# Notebook: a minibinder for a Pedobacter NTF2 family protein

The target is a nuclear transport factor 2 family protein from Pedobacter.

Target sequence: MKKLLIILFVFTLFCNSSFGQYAQTVKETATAMLKAKDKKDYDTYVDYFYPGDIKMRGGKAAFIKQIQENDKQAQLMGFNINKKESLGKVSKIYKAGKELHCTIEWNIRKGRFISRWHMFGVSGDQGKTWKFILTAGLTPSQVQAMVPKFNQALTWVDYNEEI
Starting design (the first baseline): MSDFDDEGIKKLSEEYKEEKKKNFKELKKLLKELKELAKDDDDEDKSAYYNNLLKTAIRLAFFVFYR

The predicted pose of the binder on its target:
């Protein structure tokens, strides 16, 4: 009887958490993306990007070269010293035709400051897989150029905090 | 009108390259100013001006190096 109640409890939690399942998959995917970047596995890292963003950057090979050059410059300028990245909240999931859209917070801590950024997530397969756009410096209209079905009701606010 | 998105992406790519150059130039300028402020004030006072420059530099560095 106790084992049956535990099994029912676990099963009920799993079935009643549709939003949590999408949000967990987004967070797991973004975590794997950042791990690839941390390992300097840029071939894998770029594969997490939405195709329109990769195209905007000149294609996969050109994008990898840019990332390598950027990492070299960041090291030379000391930007990577005491820098920590983390993920934060996943937004509501928006339906846009056959796509699902959301954002996830991407935070960079450098010393006492936290810069809170966002990645825009797109799934074309009902939340099974996700691709991302780095939204820093983009307007909603610029995101729509890459994602024609983008609903501009989905918004985000980047900001800084001091601890 | 399938080619419309291709033209929009091409325009965005050109704007992205120009904005990145501009932001890298600004980042270098801000880092130089922060370095000079650190030399002139051993107390490193907690002035809002210094902290705002540092916040701005961190945001520009994200755009330049990670965007």
């Amino acid at each position: 009887m106790k084992k049956l109640l535990i099994i029912l409890f676990v099963f009920t939690l799993f079935c009643n958490s549709s939003f949590g399942q999408y949000a967990q998959t987004v967070k797991e995917t973004a975590t794997a993306m950042l791990k690839a970047k941390d390992k300097k596995d840029y071939d894998t890292y770029v594969d997490y990007f939405y195709p329109g963003d990769i195209k905007m950057r000149g294609g996969k090979a050109a994008f990898i070269k840019q990332i390598q050059e950027n990492d070299k410059q960041a090291q030379l300028m000391g930007f990577n010293i005491n820098k920590k990245e983390s993920l934060g909240k996943v937004s509501k999931i928006y339906k846009a035709g056959k796509e699902l859209h959301c954002t996830i917070e991407w935070n960079i801590r450098k010393g006492r400051f936290i810069s809170r950024w966002h990645m825009f997530g797109v799934s074309g397969d009902q939340g099974k897989t996700w691709k991302f756009i780095l939204t820093a410096g983009l307007t909603p209209s610029q995101v729509q150029a890459m994602v024609p079905k983008f609903n501009q009701a989905l918004t985000w606010v980047d900001y800084n905090e001091e601890i | 009108m399938s080619d419309f998105d291709d033209e929009g992406i091409k325009k965005l790519s050109e704007e992205y390259k120009e904005e990145k150059k501009k932001n890298f130039k600004e980042l270098k300028k801000l880092l130089k100013e922060l370095k000079e402020l650190a030399k002139d004030d051993d107390d490193e006072d907690k002035s809002a001006y210094y902290n705002n420059l540092l916040k701005t530099a961190i945001r520009l560095a994200f755009f330049v190096f990670y965007r």

Every structure and every effect described below is computed by a structure prediction model from the modelled interface; none has been checked by experiment.

## Step 1: L31V

Binder L31 sits on helix 1, where it only grazes target M77, a helix residue. The change to valine trims the side chain but keeps it greasy.

By the model, the variant is about as likely to bind as the baseline, so L31 stays. V31 still just grazes M77. Elsewhere, binder F24 adds a contact with target Q73, and binder Y66 adds one with W106. A small trim at the edge of a contact probably has little to disturb.

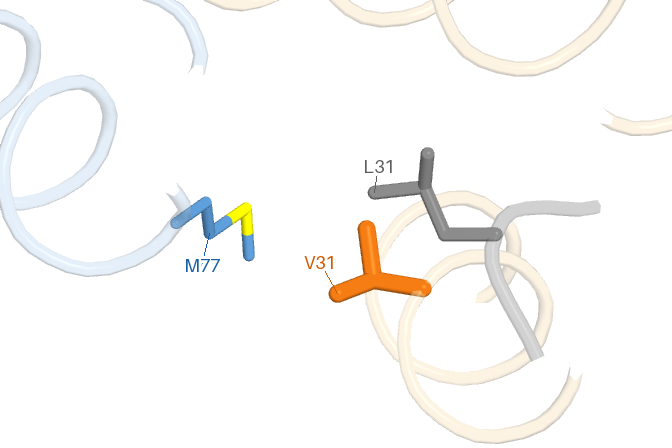
Close-up of L31V beside target M77, with the old side chain in gray, the new one in orange and the target in blue. Here and below, any dashes link polar atoms that lie close in one sampled model; the description keeps to bonds found in a majority of the models.

## Step 2: F65Y

Binder F65, near the end of helix 2, lies against target N70, Q73, A74 and M77 on a helix and F79 in the loop that follows. Tyrosine keeps the ring and adds a hydroxyl.

The change is predicted to destabilize the complex, and F65 is kept. Y65 holds four of the five contacts but loses M77. Nearby, binder K55 gains a salt bridge with target E162 yet no longer touches N160, and binder R59 drops its hydrogen bond to N160. A likely reason is that the polar hydroxyl suits the greasy part of this site, around A74 and M77, less well than a plain ring.

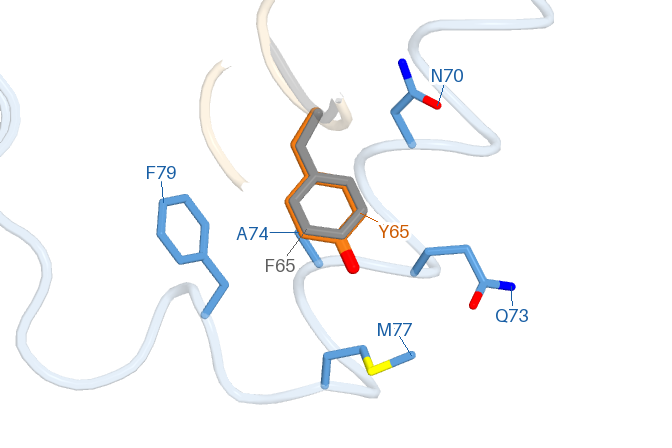
Close-up of F65Y with target N70, Q73, A74, M77 and F79.

## Step 3: S13D/F65M/R67Y

Three changes arrive together. On helix 1, the side chain of binder S13 hydrogen-bonds to the backbone of target M56. On helix 2, F65 fills the site described in step 2. At the binder's C-terminal end, R67 uses its backbone to hydrogen-bond to target R57 and its side chain to hydrogen-bond to the backbone of A136, while also resting against A136 and L138.

Predicted affinity is far lower, and all three changes are dropped. The model no longer places the binder with confidence, so there are no new contacts to interpret. The trio removes an aromatic ring and a positive charge and adds a negative one, but nothing here shows which change does the damage.

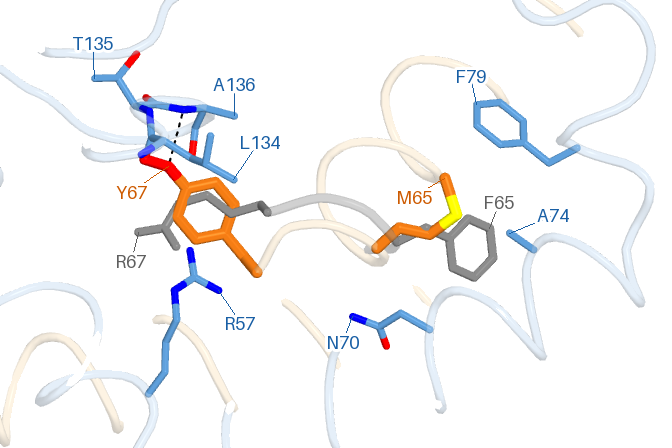
Close-up of F65M and R67Y, with target R57, N70, A74, F79, L134, T135 and A136.

## Step 4: D5G/I9D/F24H

Binder D5, in the loop before helix 1, scarcely meets target A145. I9 on helix 1 lies against target K55, M56 and M146. F24, further along that helix, covers M77.

The combination is much less likely to bind, by the model, and the baseline stands. G5 has no lasting contact, and H24 only skims Q73 and M77. D9 forms a salt bridge with target K55, but binder D6 loses its own to the same lysine. Binder L12 also loses M146, and K20 its hydrogen bond to N70. The new acid seems to replace a charge pair rather than add one, at the price of greasy contact with both methionines. The separate shares of the three changes remain unknown.

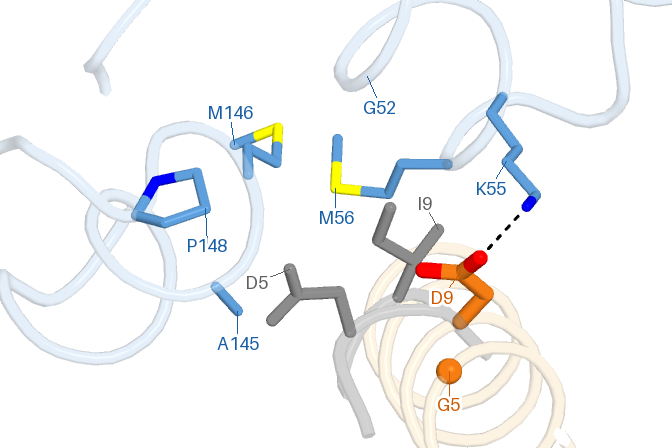
Close-up of D5G and I9D near target G52, K55, M56, A145, M146 and P148.

## Step 5: D6E

Binder D6, early in helix 1, makes a salt bridge with target K55. Glutamate carries the same negative charge on a side chain one carbon longer.

Predicted affinity is essentially unchanged, and D6 remains in the baseline. E6 makes the same salt bridge with K55. The likely reason is simple: the charge is what matters to the lysine, and both acids supply it.

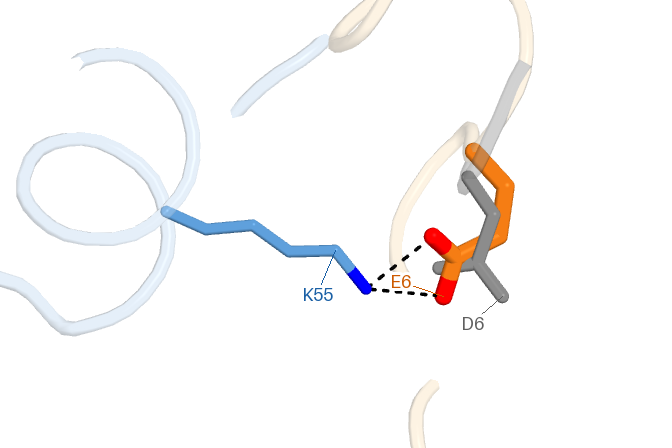
Close-up of D6E facing target K55.

## Step 6: F62V

Binder F62, on helix 2, rests against target W106, I108 and W117 on the strands and A136 in a loop. Valine is greasy too, but much smaller and without a ring.

This change is predicted to stabilize the complex, and V62 is carried forward into the new baseline. V62 keeps the three strand contacts and gives up A136. Around it, binder L31 now rests on M77, the backbone of binder K55 hydrogen-bonds to N160, and Y66 reaches I81. There are losses too: the hydrogen bonds from binder E15 to Q142 and from Y66 to K83, and the contact between binder F63 and A136. The contact list alone doesn't settle the matter, but a smaller side chain may ease crowding against the two tryptophans.

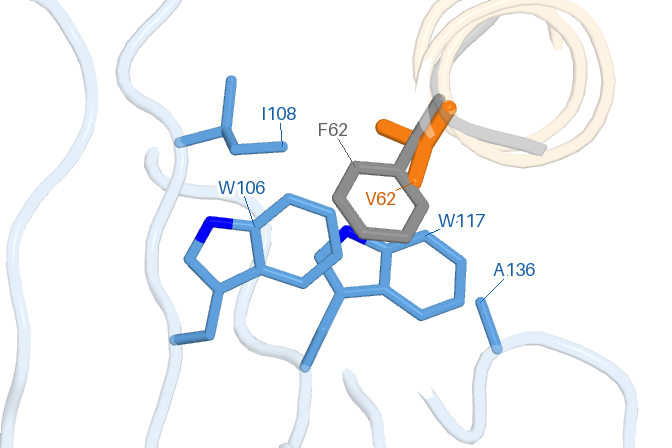
Close-up of F62V against target W106, I108, W117 and A136.

## Step 7: F4A

Binder F4, in the N-terminal loop, lies over target Y50, P51, G52 and K55. Alanine removes the whole ring.

The variant comes out level with the baseline, by the model, and F4 stays. A4 has no lasting contact with the target, so four contacts vanish at almost no predicted cost. The contacts don't explain why; perhaps a ring on a terminal loop adds little to the hold of the helices.

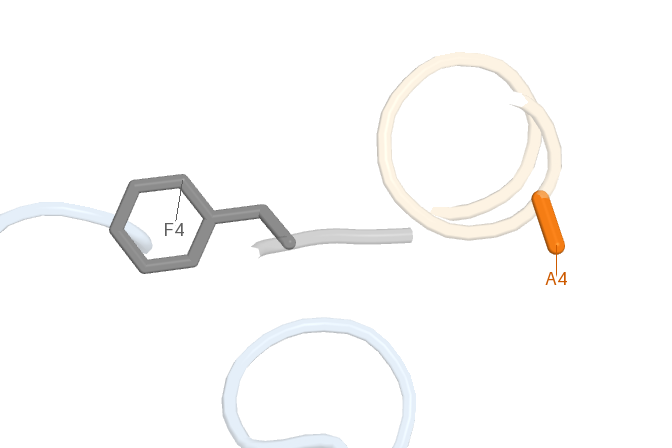
Close-up of F4A, with the old binder laid onto the new pose and no target residue near enough to be drawn.

## Step 8: Y16L/K55S/Y66M

Binder Y16, on helix 1, covers target M56 and hydrogen-bonds to R57. On helix 2, binder K55 touches F113 and N160, with a backbone hydrogen bond to N160, while Y66 lies on I81 and W106.

Together the three changes make the design more likely to bind, by the model, and all of them join the baseline. L16 keeps M56 and adds L138. S55 keeps F113 and the backbone hydrogen bond, and its side chain forms another with N160. M66 now meets F79, K83, E85, W106 and I108. The one loss elsewhere is binder I9's contact with M146. Methionine's long, flexible chain may suit this mixed surface, but the three contributions can't be separated.

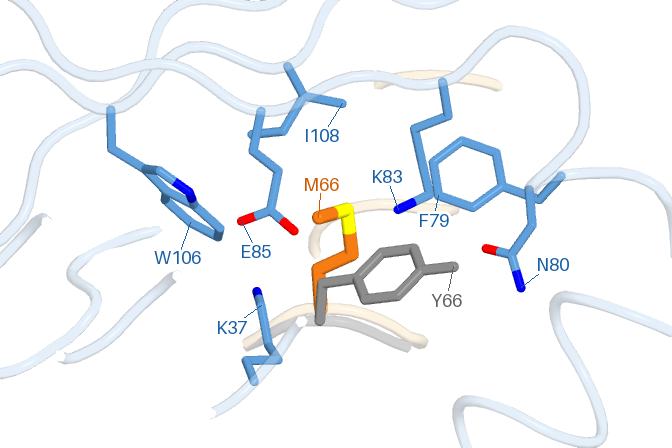
Close-up of Y66M with target K37, F79, N80, K83, E85, W106 and I108.

## Step 9: F4P/A61G/M66E

Binder F4 now covers target P148 as well as Y50, P51, G52 and K55. A61, on helix 2, touches F79, and M66 has the five contacts gained in step 8.

The trio leaves predicted affinity about where it was, so none of it is adopted. P4 has no lasting contact and G61 only brushes F79. E66 forms salt bridges with target K37 and K83 and still touches W106 and I108, but it sits close to E85, which has the same charge. Binder F65 also loses N70, and R67 loses L134. The attraction to two lysines may be offset by repulsion from E85 and by the lost contacts.

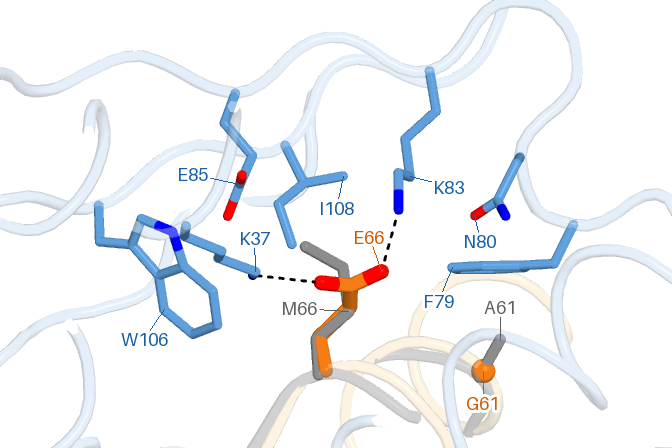
Close-up of A61G and M66E with target K37, F79, N80, K83, E85, W106 and I108.

## Step 10: L54P/F65Y/M66L

Binder L54 lies on target F113 from within helix 2. F65 and M66, near the end of that helix, cover the M77 and W106 areas respectively. Here F65Y returns alongside two other changes.

The set is predicted to destabilize the complex, and the baseline is unchanged. P54 hardly meets F113, Y65 loses M77 and F79, and L66 loses E85. Binder N51 drops its hydrogen bond to R112 and F24 its contact with M77, though binder Y50 gains G78 and a backbone hydrogen bond to K110. Proline fits poorly inside a helix, which may contribute, and F65Y was also unfavorable alone in step 2. How much each change costs here is unclear.

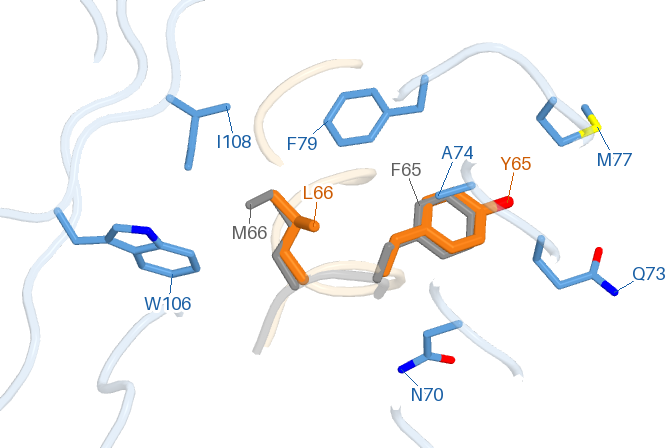
Close-up of F65Y and M66L with target N70, Q73, A74, M77, F79, W106 and I108.

## Step 11: L54E

This step tests binder position 54 by itself. L54 rests on target F113, and glutamate replaces the greasy chain with a negatively charged one.

By the model, binding is neither more nor less likely, and L54 is retained. E54 still touches F113 and adds a salt bridge with target R112. That gain may be balanced by a poorer match between a charged group and the phenylalanine.

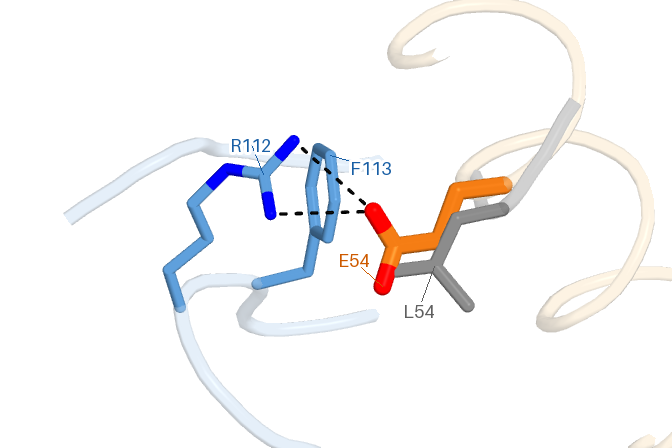
Close-up of L54E near target R112 and F113.

## Step 12: L12I

Binder L12, on helix 1, packs between target M56, Q142 and M146. Isoleucine has the same size and greasiness, with its branch closer to the backbone.

The complex is predicted to be about as stable as before, and L12 stays. I12 keeps M56 and Q142 but loses M146. Binder E15 gains a hydrogen bond to Q142, while F4 loses P148, F65 loses N70 and R67 loses L134. Similar bulk and greasiness probably account for the small effect.

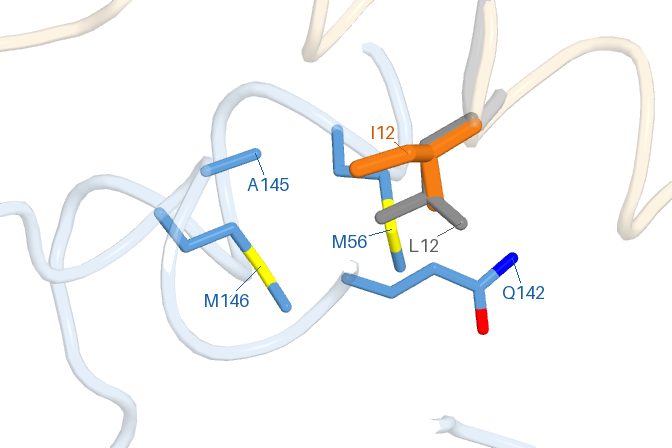
Close-up of L12I among target M56, Q142, A145 and M146.

## Step 13: L31Y

Binder L31 now rests on target M77. Tyrosine brings a larger, aromatic side chain with a hydroxyl.

Predicted affinity barely moves, and the baseline keeps L31. Y31 covers the same methionine and gains no other target contact. With valine also neutral in step 1, this position appears tolerant of size.

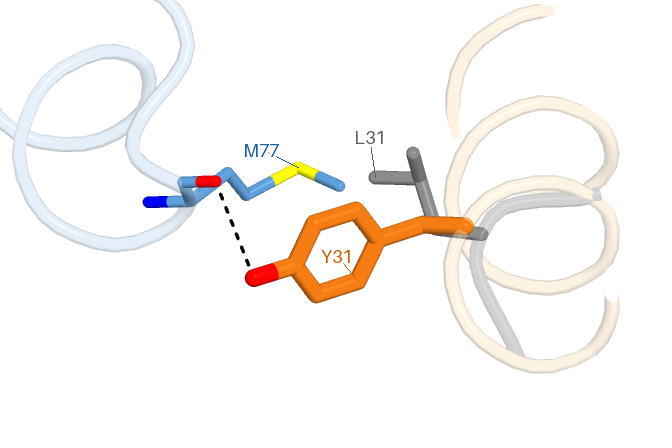
Close-up of L31Y beside target M77.

## Step 14: D45Y

Binder D45, at the start of helix 2, has no lasting contact with the target. The change swaps a small acid for a large aromatic.

The model sees no real difference in binding, and D45 remains. Y45 doesn't reach the target either, which probably explains the result.

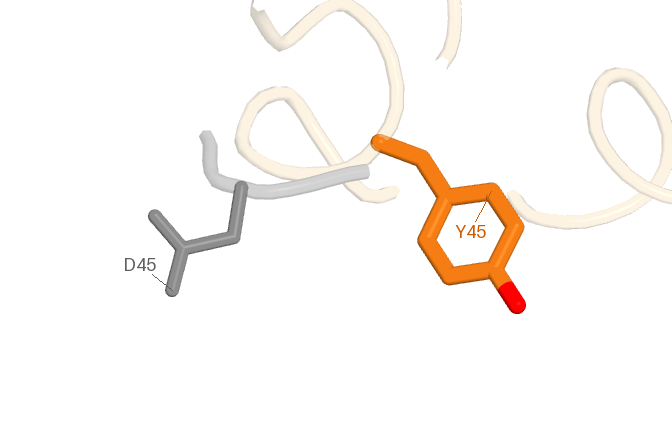
Close-up of D45Y, with the old binder laid onto the new pose and no target residue near enough to be drawn.

## Step 15: E7M

Binder E7 is on helix 1 but has no lasting contact with the target. Methionine removes its charge and makes the side chain greasy.

The complex is predicted to be neither stabilized nor destabilized to any clear degree, so E7 stays. M7 finds no partner on the target, in keeping with a position that faces away from it.

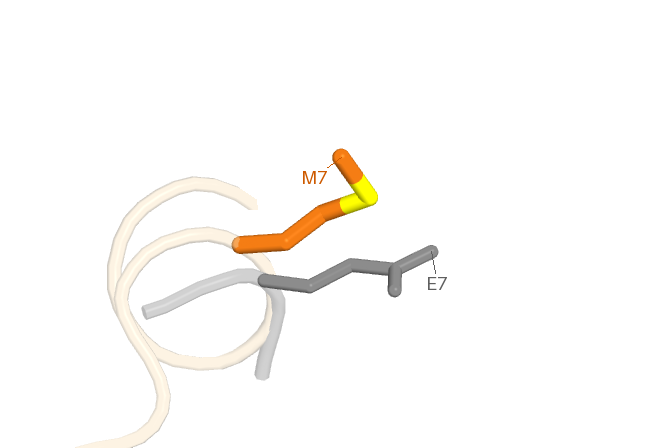
Close-up of E7M, where no target residue is near enough to be drawn.

## Step 16: R67W

Binder R67 hydrogen-bonds through its backbone to target R57 and through its side chain to the backbone of A136. It also touches L134 and A136, although its positive charge lies close to that of R57.

Tryptophan is less likely to bind here, by the model, and R67 is kept. W67 retains the side-chain hydrogen bond to A136's backbone and covers M56, R57 and L138. Meanwhile binder M66 loses F79, K83 and E85, gaining A136 and a backbone hydrogen bond to R57; the backbone of F65 gains one to N70. The bulky ring may push M66 off its favorable surface, a cost that outweighs relief from the like charges.

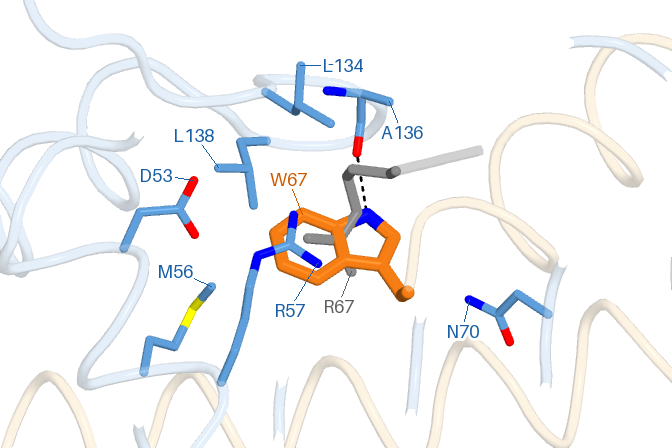
Close-up of R67W, with the old binder laid onto the new pose and target D53, M56, R57, N70, L134, A136 and L138 drawn.

## The final design

The best design is the baseline from step 8: the starting binder with F62V and Y16L/K55S/Y66M. It is predicted to bind better than the start.

Final design: MSDFDDEGIKKLSEELKEEKKKNFKELKKLLKELKELAKDDDDEDKSAYYNNLLSTAIRLAVFVFMR

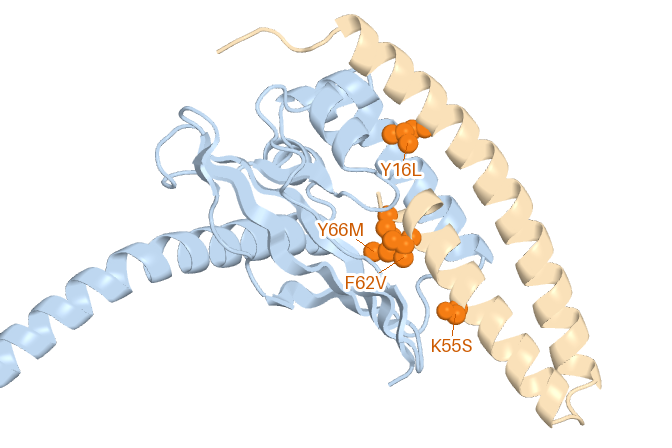
The whole final complex, with the target in pale blue, the binder in pale orange and the side chains that differ from the start as orange spheres.

## What this target wants from a binder

The predictions favor two helices that cover the target's greasy patches, with a few polar contacts at the edges. The clearest demand is at binder position 65, which meets N70, Q73, A74, M77 and F79. It favors phenylalanine; tyrosine is unfavorable alone, and methionine appeared only in a failed combination.

Position 62, facing W106, I108 and W117, favors a compact greasy residue: valine beats phenylalanine in a direct comparison. Next to it, methionine at 66 spans F79 to I108 and belongs to a favorable trio, as do leucine at 16 and serine at 55, though none was tested alone. Position 67 favors arginine over tryptophan.

On helix 1, position 6 needs a negative charge for K55, and aspartate or glutamate will do. Position 12 needs a greasy side chain against M56, with leucine and isoleucine about equal. Greasy residues at 9 and 24 look worth keeping, but the evidence comes from a single combined step.

Other positions leave room. Position 31 accepts valine, leucine or tyrosine, and 54 accepts leucine or glutamate. Positions 7 and 45 don't touch the target, and even F4, despite its many contacts, can become alanine at little predicted cost.

The predictions advise against adding a hydroxyl at 65 or a bulky ring at 67. They also urge caution with an acid at 9 and proline at 54, whose individual effects remain unproven. A contact count is a poor guide by itself: losing F4's contacts costs little, while one added hydroxyl at 65 costs more.